Editing an antibody against a cyanobacterial HPt domain

The target is an HPt domain-containing protein from Cyanophyceae: MIEDEELRSLYKIAGEEHLQNLEAGLLHLEKDPHDLQRLQEVLREAHTLKGDSRMLGVNDVEALTHQIEHILGQLKEDDTVLQNGMSDRLYQGLDAIRQLVKEAIMALKTR

The starting antibody Fv, numbered sequentially along each chain, is: VH: EVQLVESGGGLVQPGGSLRLSCAASGFTLSDHYNVWVRQAPGKGLEWVAFILPSPLLTYYADTMKGRFTISRDNSKNTLYLQMNSLRAEDTAVYYCTRAYVDEDEEDVWGQGTLVTVSS VL: DIQMTQSPSSLSASVGDRVTITCSASSSGEFLYWYQQKPGKSPKPWIYRASNLASGVPSRFSGSGSGTDFTLTISSLQPEDFATYYCQHAFFTPLTFGQGTKVEIK

In silico complex, binder last:
């Protein structure tokens, strides 16, 4: 839970940017799962969002981002990871993260 | 081998400016959050500023806001602290740290760089 | 800002004594860290997440506590243990340190 208003606003900006890049990267990797450079960029975005969330105590975003990072990391050795509905699950995970980021930003108004 | 090395400290007059650098080796700064911590002579530890893996996520202790700026150059794996409008009470050893990223990782501290603000 | 209060500010004890240092936080947190600092040296990580010893820390040290109240205990004080010990609340902003506890050997 982020208590400082200024830090909350910055987390929103950074978090939304990371999520946008993750969504665009996932779309690209569906079409070209062998693009290891793009995979490295996507994994970096996930790692950064996970780290930001951990440091600021947004533990639910951290946990879910960690799961997405782990699944995407398997693509380094298995180009079929995104098949059989996995990419749809990952998009659902990103949507859930977006909602959790929104909730973390809006918390503490009713204290 | 994991290491942080601070530099850029020295003697400066009140109202002056100074930029501290912290070079990291053996790990990637942007994977962690990094903290500047200071210690005035004979006094305790005081956090100054931190920066998270996302460089927009910076935060400052109240007495440093508006005067100090933390930043990171990922291509050089180097952390910076720009200090402006320095005051005598800013005299301290300034430490660069890698803080609390994973449950099993330990903090890393540099050896510190002395900043003296005196007429 | 979270406030961290250490007690005592200083103590003198004999080799072999059991020493207890306390740290109280103004709000609840589970991630409390302890550092050891000797004169002229940078702080060393000592105990992480309240109870886990950092690498190389002798087993005579222990940490305990949860919520707002935490302790660092030295079961049998040794000459190399005289130092200043700091607690710190982590994973929250601000990253506040306690004022320190200086341990001196009689």
């Amino acid at each position: 839970m982020i208590e400082d208003e200024e830090l909350r606003s910055l987390y929103k900006i950074a978090g939304e940017e990371h999520l946008q890049n993750l969504e665009a990267g996932l779309l690209h990797l569906e079409k070209d799962p062998h693009d290891l450079q793009r995979l490295q960029e996507v994994l970096r975005e996930a790692h950064t969002l996970k780290g930001d969330s951990r440091m600021l105590g947004v533990n639910d975003v951290e946990a879910l981002t960690h799961q997405i990072e782990h699944i995407l990391g398997q693509l380094k050795e298995d180009d079929t990871v995104l098949q059989n509905g996995m990419s749809d699950r990952l998009y659902q995970g990103l949507d859930a993260i977006r909602q959790l980021v929104k909730e973390a930003i809006m918390a503490l108004k009713t204290r | 081998e994991v290491q942080l090395v601070e530099s850029g400290g020295g003697l400066v007059q009140p109202g002056g400016s100074l930029r501290l650098s912290c070079a990291a080796s053996g790990f990637t700064l942007s994977d962690h959050y990094n903290v500047w911590v200071r210690q005035a002579p004979g006094k305790g530890l005081e956090w100054v500023a931190f920066i998270l893996p996302s460089p927009l996520l910076t935060y400052y202790a109240d007495t440093m806001k508006g005067r100090f700026t933390i930043s990171r150059d990922n291509s050089k794996n180097t952390l910076y602290l720009q200090m402006n409008s320095l005051r005598a009470e800013d005299t301290a050893v300034y430490y660069c740290t890698r803080a609390y990223v994973d449950e099993d990782e330990e903090d890393v501290w540099g050896q510190g760089t002395l900043v003296t603000v005196s007429s | 800002d979270i406030q961290m209060t250490q007690s005592p500010s200083s103590l003198s004890a004999s080799v072999g004594d059991r020493v207890t240092i306390t740290c109280s936080a103004s709000s609840s947190g589970e991630f409390l860290y302890w550092y050891q600092q000797k004169p002229g040296k940078s702080p060393k990580p000592w105990i992480y997440r309240a109870s886990n010893l950092a690498s190389g820390v002798p087993s005579r040290f222990s940490g305990s506590g949860s919520g707002t109240d935490f302790t660092l205990t030295i079961s049998s004080l040794q000459p190399e243990d005289f130092a200043t010990y700091y607690c710190q609340h982590a994973f929250f902003t601000p990253l506040t340190f306690g004022q320190g506890t200086k341990v001196e050997i009689k």

Every structure and change in binding here is predicted, not measured.

The starting design, the first parent, has no reliable placement on the target, so its contacts are unknown. What is the predicted impact of heavy D31Q/L52I/E103D, spanning CDR-H1, H2 and H3? Predicted binding decreases. Removing a charge and reshaping two side chains leaves the placement uncertain, and the parent stays.

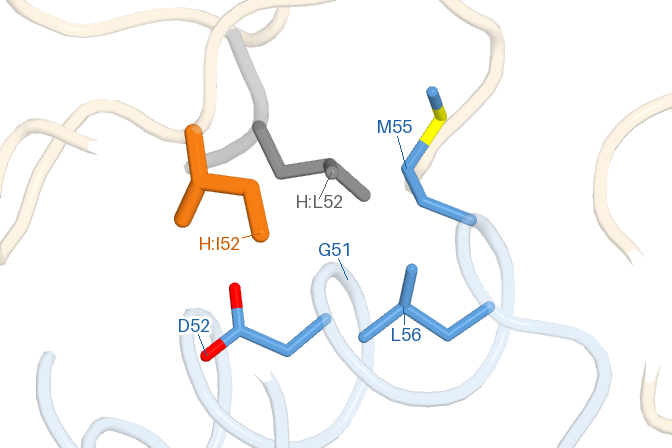
Heavy L52I near target Gly51, Asp52, Met55 and Leu56, with the old side chain gray, the new one orange and target residues blue. Throughout, dashed lines are the polar contacts of just the one model drawn; the text goes by what most predictions agree on, which may be fewer bonds.

Heavy Thr58, in CDR-H2, has no known partner. Might the T58Y variant be expected to bind more poorly? Yes, poorer binding is expected. The added aromatic ring brings no dependable pose.

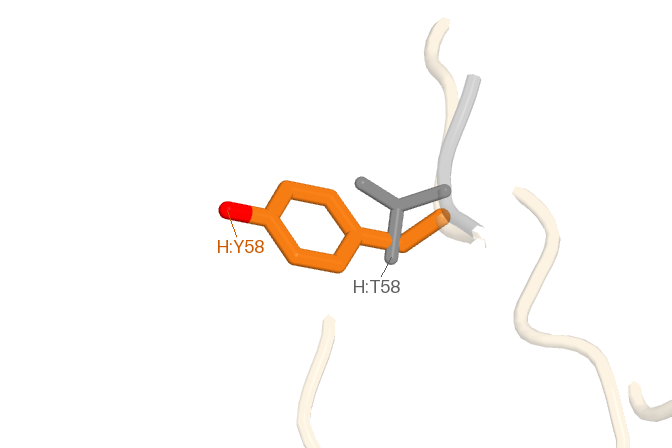
Heavy T58Y, with no target residue close enough to draw.

Heavy D31V/P53A/L57F changes unplaced residues in CDR-H1 and H2. What would you expect it to do to binding? Probably weaken it. The loops lose a charge and a rigid proline, but no trustworthy contacts emerge to explain the result.

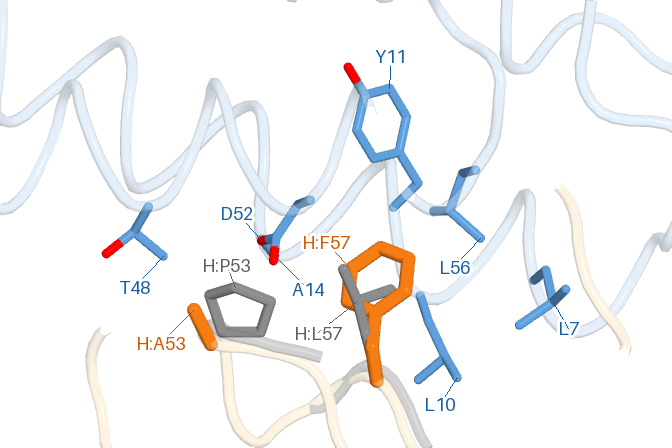
Heavy L57F/P53A near target Leu7, Leu10, Tyr11, Ala14, Thr48 and Asp52.

Heavy L52V/V101L shortens one hydrophobic side chain in CDR-H2 and lengthens another in H3, neither with known contacts. Does predicted binding drop? Yes, it drops, and the pose remains unsettled.

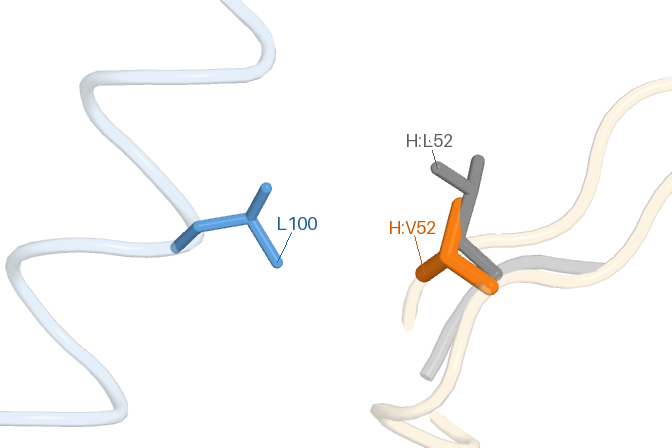
Heavy L52V near target Leu100, with the old binder laid onto the new pose.

Heavy L52E/P53M/D102G adds an acid to CDR-H2 and removes one from H3, again at unplaced positions. Should it bind better? No, it is predicted to bind worse. Replacing proline and introducing glycine may loosen both loops, though no reliable structure confirms this.

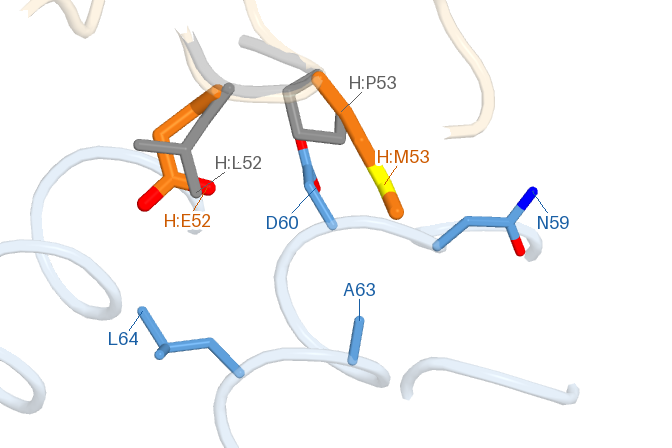
Heavy P53M/L52E near target Asn59, Asp60, Ala63 and Leu64, with the old binder laid onto the new pose.

Heavy Ser54 in CDR-H2 and Asp102 in H3 also lack established partners. Is S54R/D102P bad news for predicted binding? Yes, it suffers. The more positive loops find no convincing site.

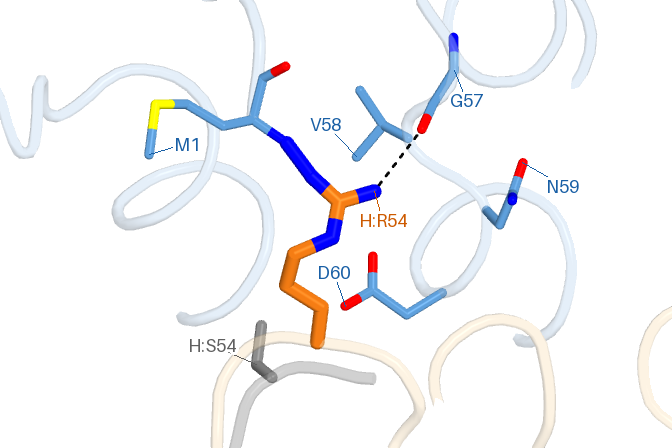
Heavy S54R near target Met1, Gly57, Val58, Asn59 and Asp60, with the old binder laid onto the new pose.

Heavy S54R/V101W puts large side chains at unplaced positions in the same loops. What is its predicted impact? Binding is expected to decrease. The extra bulk does not settle the pose.

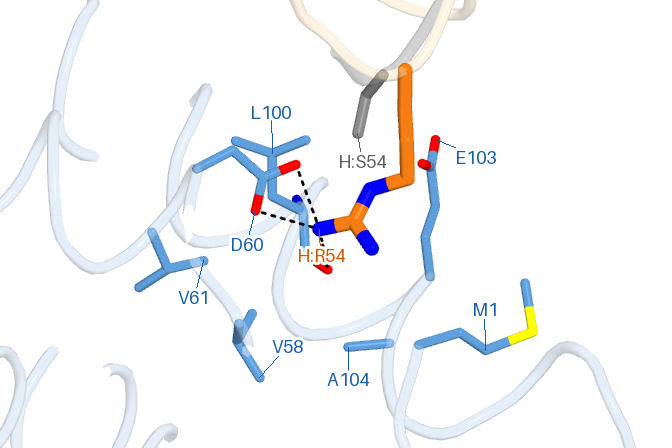
Heavy S54R near target Val58, Asp60, Val61, Leu100 and Glu103, with the old binder laid onto the new pose.

Heavy S54I/T58I replaces small CDR-H2 hydroxyl residues, partners unknown, with hydrophobic ones. Might this variant be expected to bind more poorly? Yes, poorer binding is expected. Placement is still too doubtful to give a reason, and the starting design remains the parent.

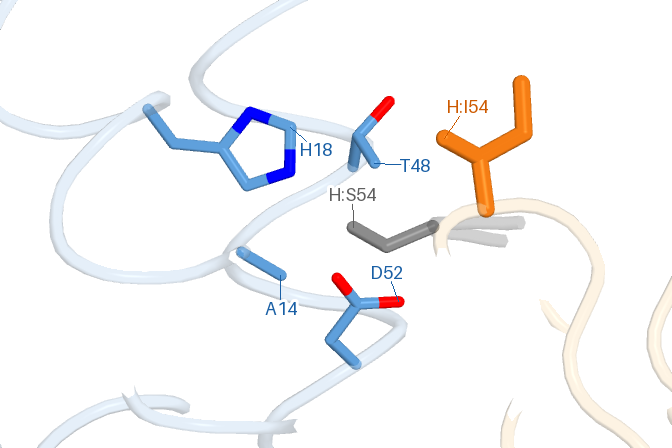
Heavy S54I near target Ala14, His18, Thr48 and Asp52.

Heavy Leu57, in CDR-H2, likewise has no established contacts. What would you expect L57I to do to binding? Probably strengthen it greatly. A credible pose appears, with Ile57 nestled against target Leu10, Tyr11, Ala14 and Asp52. This largely hydrophobic, helical surface plausibly suits a side chain that branches near the backbone, although the contacts cannot explain why an isomer makes so much difference. This variant becomes the parent.

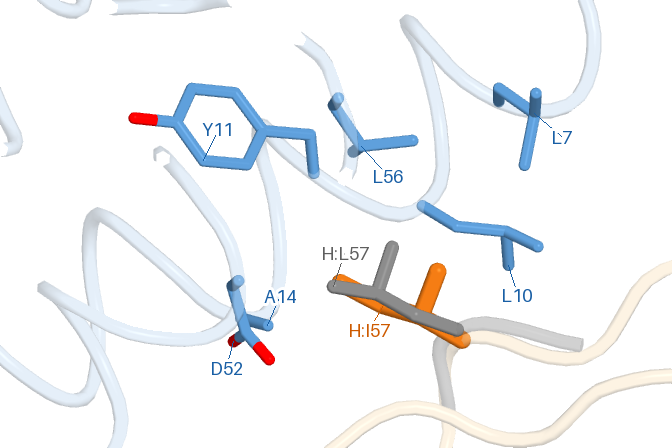
Heavy L57I near target Leu7, Leu10, Tyr11, Ala14, Asp52 and Leu56.

Heavy Tyr33 now rests on target Met55, and heavy Leu52 on target Asp52, Met55 and Leu56. Light Phe92, in CDR-L3, grazes Met55 and Leu56. With heavy Y33Q/L52M and light F92L, does predicted binding drop? Yes, it drops. Gln33 keeps Met55, but Met52 loses Leu56 and Leu92 has no lasting contact. Thinner coverage of this hydrophobic patch may outweigh a new salt bridge from heavy Asp102 to target Arg54. The parent stays.

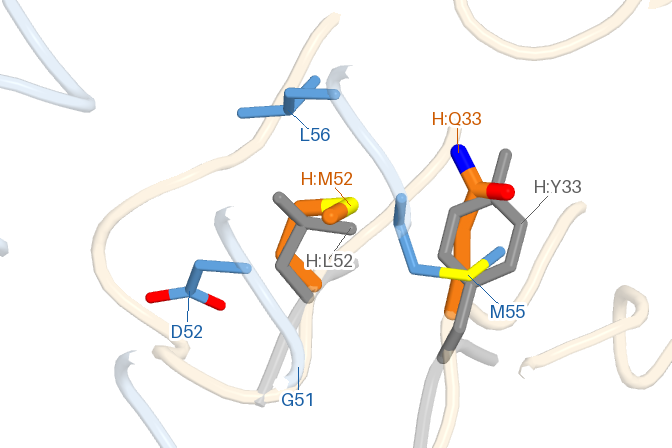
Heavy L52M/Y33Q near target Gly51, Asp52, Met55 and Leu56.

Heavy Leu52 still covers target Asp52, Met55 and Leu56, while light Phe91, in CDR-L3, skims target Gly57. Should heavy L52R with light F91Y bind better? No, it is predicted to bind far worse, and is dropped. The pose becomes unreliable again. A long, charged arginine probably fits badly against Met55 and Leu56, even with an acid nearby, but the tyrosine could share the blame.

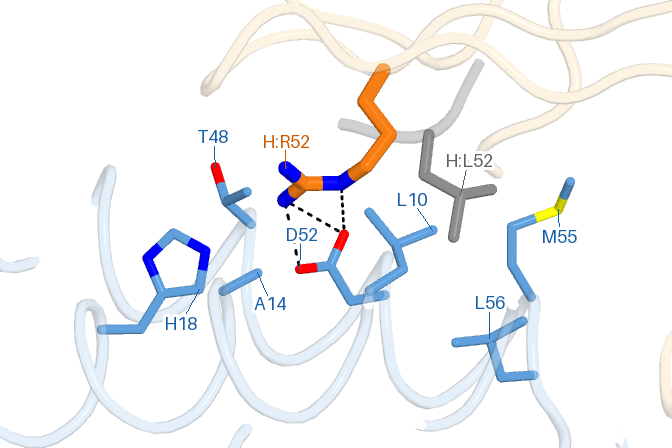
Heavy L52R near target Leu10, Ala14, His18, Asp52, Met55 and Leu56.

Heavy Tyr33 lies against target Met55, and light Phe31, in CDR-L1, makes no persistent contact. Is heavy Y33N with light F31A bad news for predicted binding? No, it rises, and both edits are kept. Asn33 still meets Met55, Ala31 stays clear of the target, and heavy Asp102 gains a salt bridge to target Lys50. Removing bulky rings may let the loops settle better, though neither edit can be credited alone.

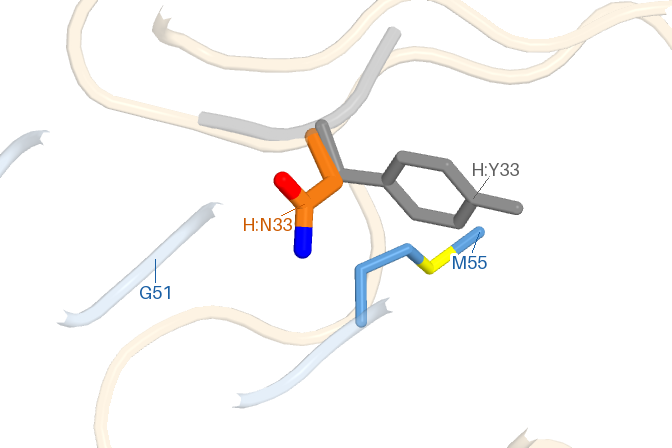
Heavy Y33N near target Gly51 and Met55.

In this parent, light Phe91 leans on target Arg54. What is the predicted impact of light F91V? Binding is expected to stay about the same. Valine gives up Arg54 and only brushes target Met55, Leu56 and Gly57, suggesting that the ring contributes little here. The parent keeps Phe91.

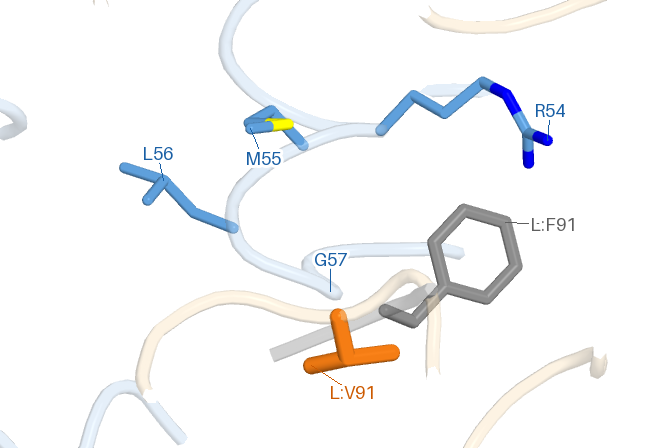
Light F91V near target Arg54, Met55, Leu56 and Gly57.

Heavy Leu56, in CDR-H2, sits against target Leu10 and Ile13. Might the heavy L56Y variant be expected to bind more poorly? Yes, much poorer binding is expected. Tyrosine keeps Ile13, reaches target Ala14 and hydrogen-bonds to target Glu17, but loses Leu10. An exposed hydrogen bond, competing with water, probably cannot repay the loss of a snug aliphatic fit. Leucine stays.

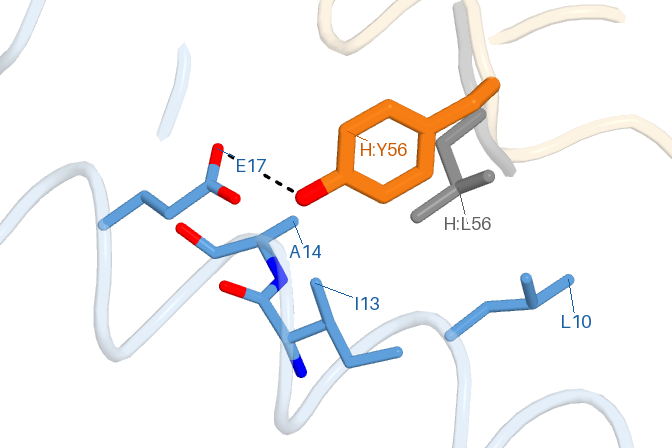
Heavy L56Y near target Leu10, Ile13, Ala14 and Glu17.

Heavy Tyr100, in CDR-H3, contacts target Met55; light Ala31 has no regular partner; and light Thr93, in CDR-L3, grazes target Leu7. What would you expect heavy Y100P with light A31R/T93S to do to binding? Probably strengthen it, so all three edits carry forward. Pro100 hydrogen-bonds through its backbone to target Arg54, and heavy Val101 gains contact with target His47, Lys50 and Gly51. Light Arg31 forms a salt bridge with target Glu62 and a hydrogen bond with target Asn59, while lying against the like-charged Arg54. Light Arg49 is no longer close to that positive charge, and Ser93 has no stable contact. A stiffer CDR-H3 and better charge pairing may both help.

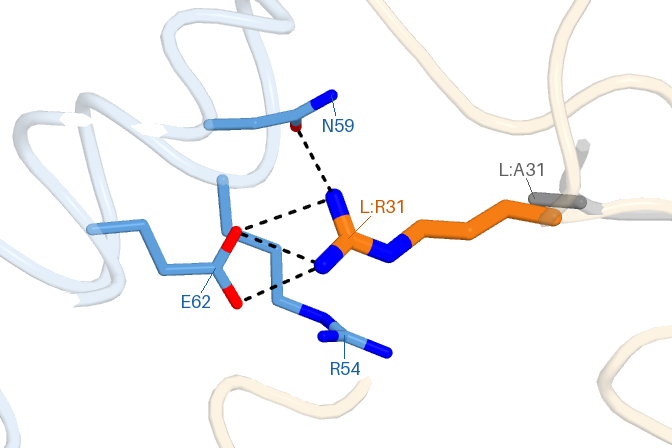
Light A31R near target Arg54, Asn59 and Glu62.

Heavy Val101 touches target His47, Lys50 and Gly51. Heavy Asp102 pairs with Lys50, though near target Glu69, and light Arg31 engages target Arg54, Asn59 and Glu62. With heavy V101I/D102N and light R31Y, does predicted binding drop? Yes, it drops, and the parent stays. Ile101 keeps its contacts and adds a backbone hydrogen bond to Arg54. However, Asn102 offers Lys50 only a hydrogen bond, Tyr31 merely skims Asn59 and Glu62, and light Arg49 again approaches Arg54. The lost salt bridges are the likeliest cause.

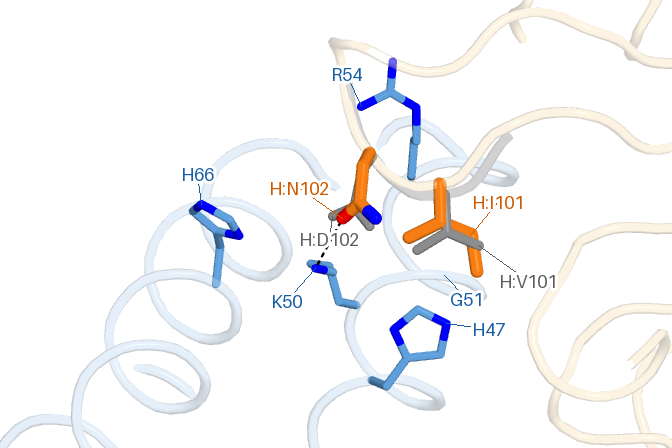
Heavy V101I/D102N near target His47, Lys50, Gly51, Arg54 and His66.

Heavy Pro53 rests on target Thr48 and Gly51, while heavy Glu103 forms a salt bridge with target Arg54, close to the like-charged Glu62. Should heavy P53I/E103D bind better? Yes, predicted binding goes up, and both edits are kept. Ile53 retains proline's contacts and adds a backbone hydrogen bond to target Asp52, plausibly using the NH that proline lacks. Asp103 keeps the same charged neighbours. Heavy Ser30 gains a backbone hydrogen bond to target Arg44, and heavy Asp102 moves clear of Glu69, though Val101 loses Lys50 and Gly51. Earlier variants containing E103D or replacing Pro53 fared worse, but they carried other edits and had no settled pose, so the credit cannot be divided.

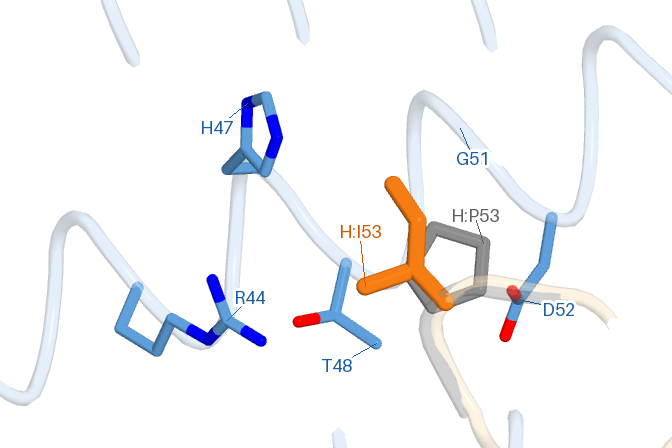
Heavy P53I near target Arg44, His47, Thr48, Gly51 and Asp52.

The best design overall carries heavy Y33N/P53I/L57I/Y100P/E103D and light F31R/T93S, and is predicted to bind far better than the start: VH: EVQLVESGGGLVQPGGSLRLSCAASGFTLSDHNNVWVRQAPGKGLEWVAFILISPLITYYADTMKGRFTISRDNSKNTLYLQMNSLRAEDTAVYYCTRAPVDDDEEDVWGQGTLVTVSS VL: DIQMTQSPSSLSASVGDRVTITCSASSSGERLYWYQQKPGKSPKPWIYRASNLASGVPSRFSGSGSGTDFTLTISSLQPEDFATYYCQHAFFSPLTFGQGTKVEIK

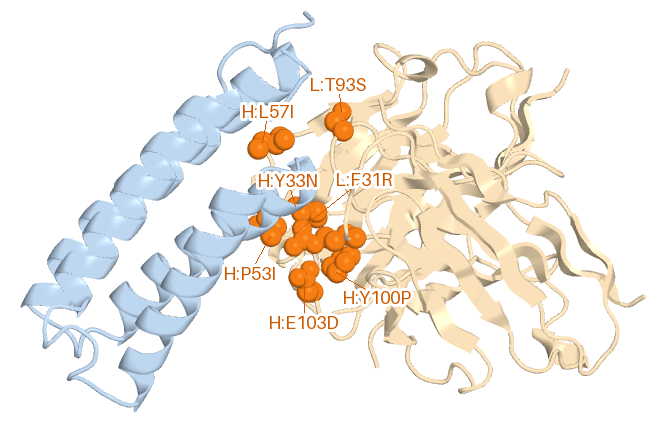
The whole final complex, with the target pale blue, the binder pale orange and side chains that differ from the start as orange spheres.

The predictions favor aliphatic side chains in CDR-H2 against the target's helices: heavy Ile57 on Leu10, Tyr11 and Ala14, heavy Leu56 on Leu10 and Ile13, and heavy Leu52 on Met55 and Leu56. Ile57 is the only improvement isolated by a single edit. Heavy Phe50 and Tyr59 extend this surface to target Leu7, while heavy Asn33 and light Phe91, Phe92 and Leu95 gather around target Met55. Target Asp52 takes hydrogen bonds from heavy Ser54 and the Ile53 backbone.

Around this core, the predictions favor complementary charges: acids at heavy 31, 102 and 103 for target Arg44, Lys50 and Arg54, and arginine at light 31 for target Glu62. Light 91 tolerates a smaller hydrophobic residue. They argue against tyrosine at heavy 56 and, less firmly because those edits came in groups, against replacing heavy Leu52 or trading the salt bridges for neutral contacts.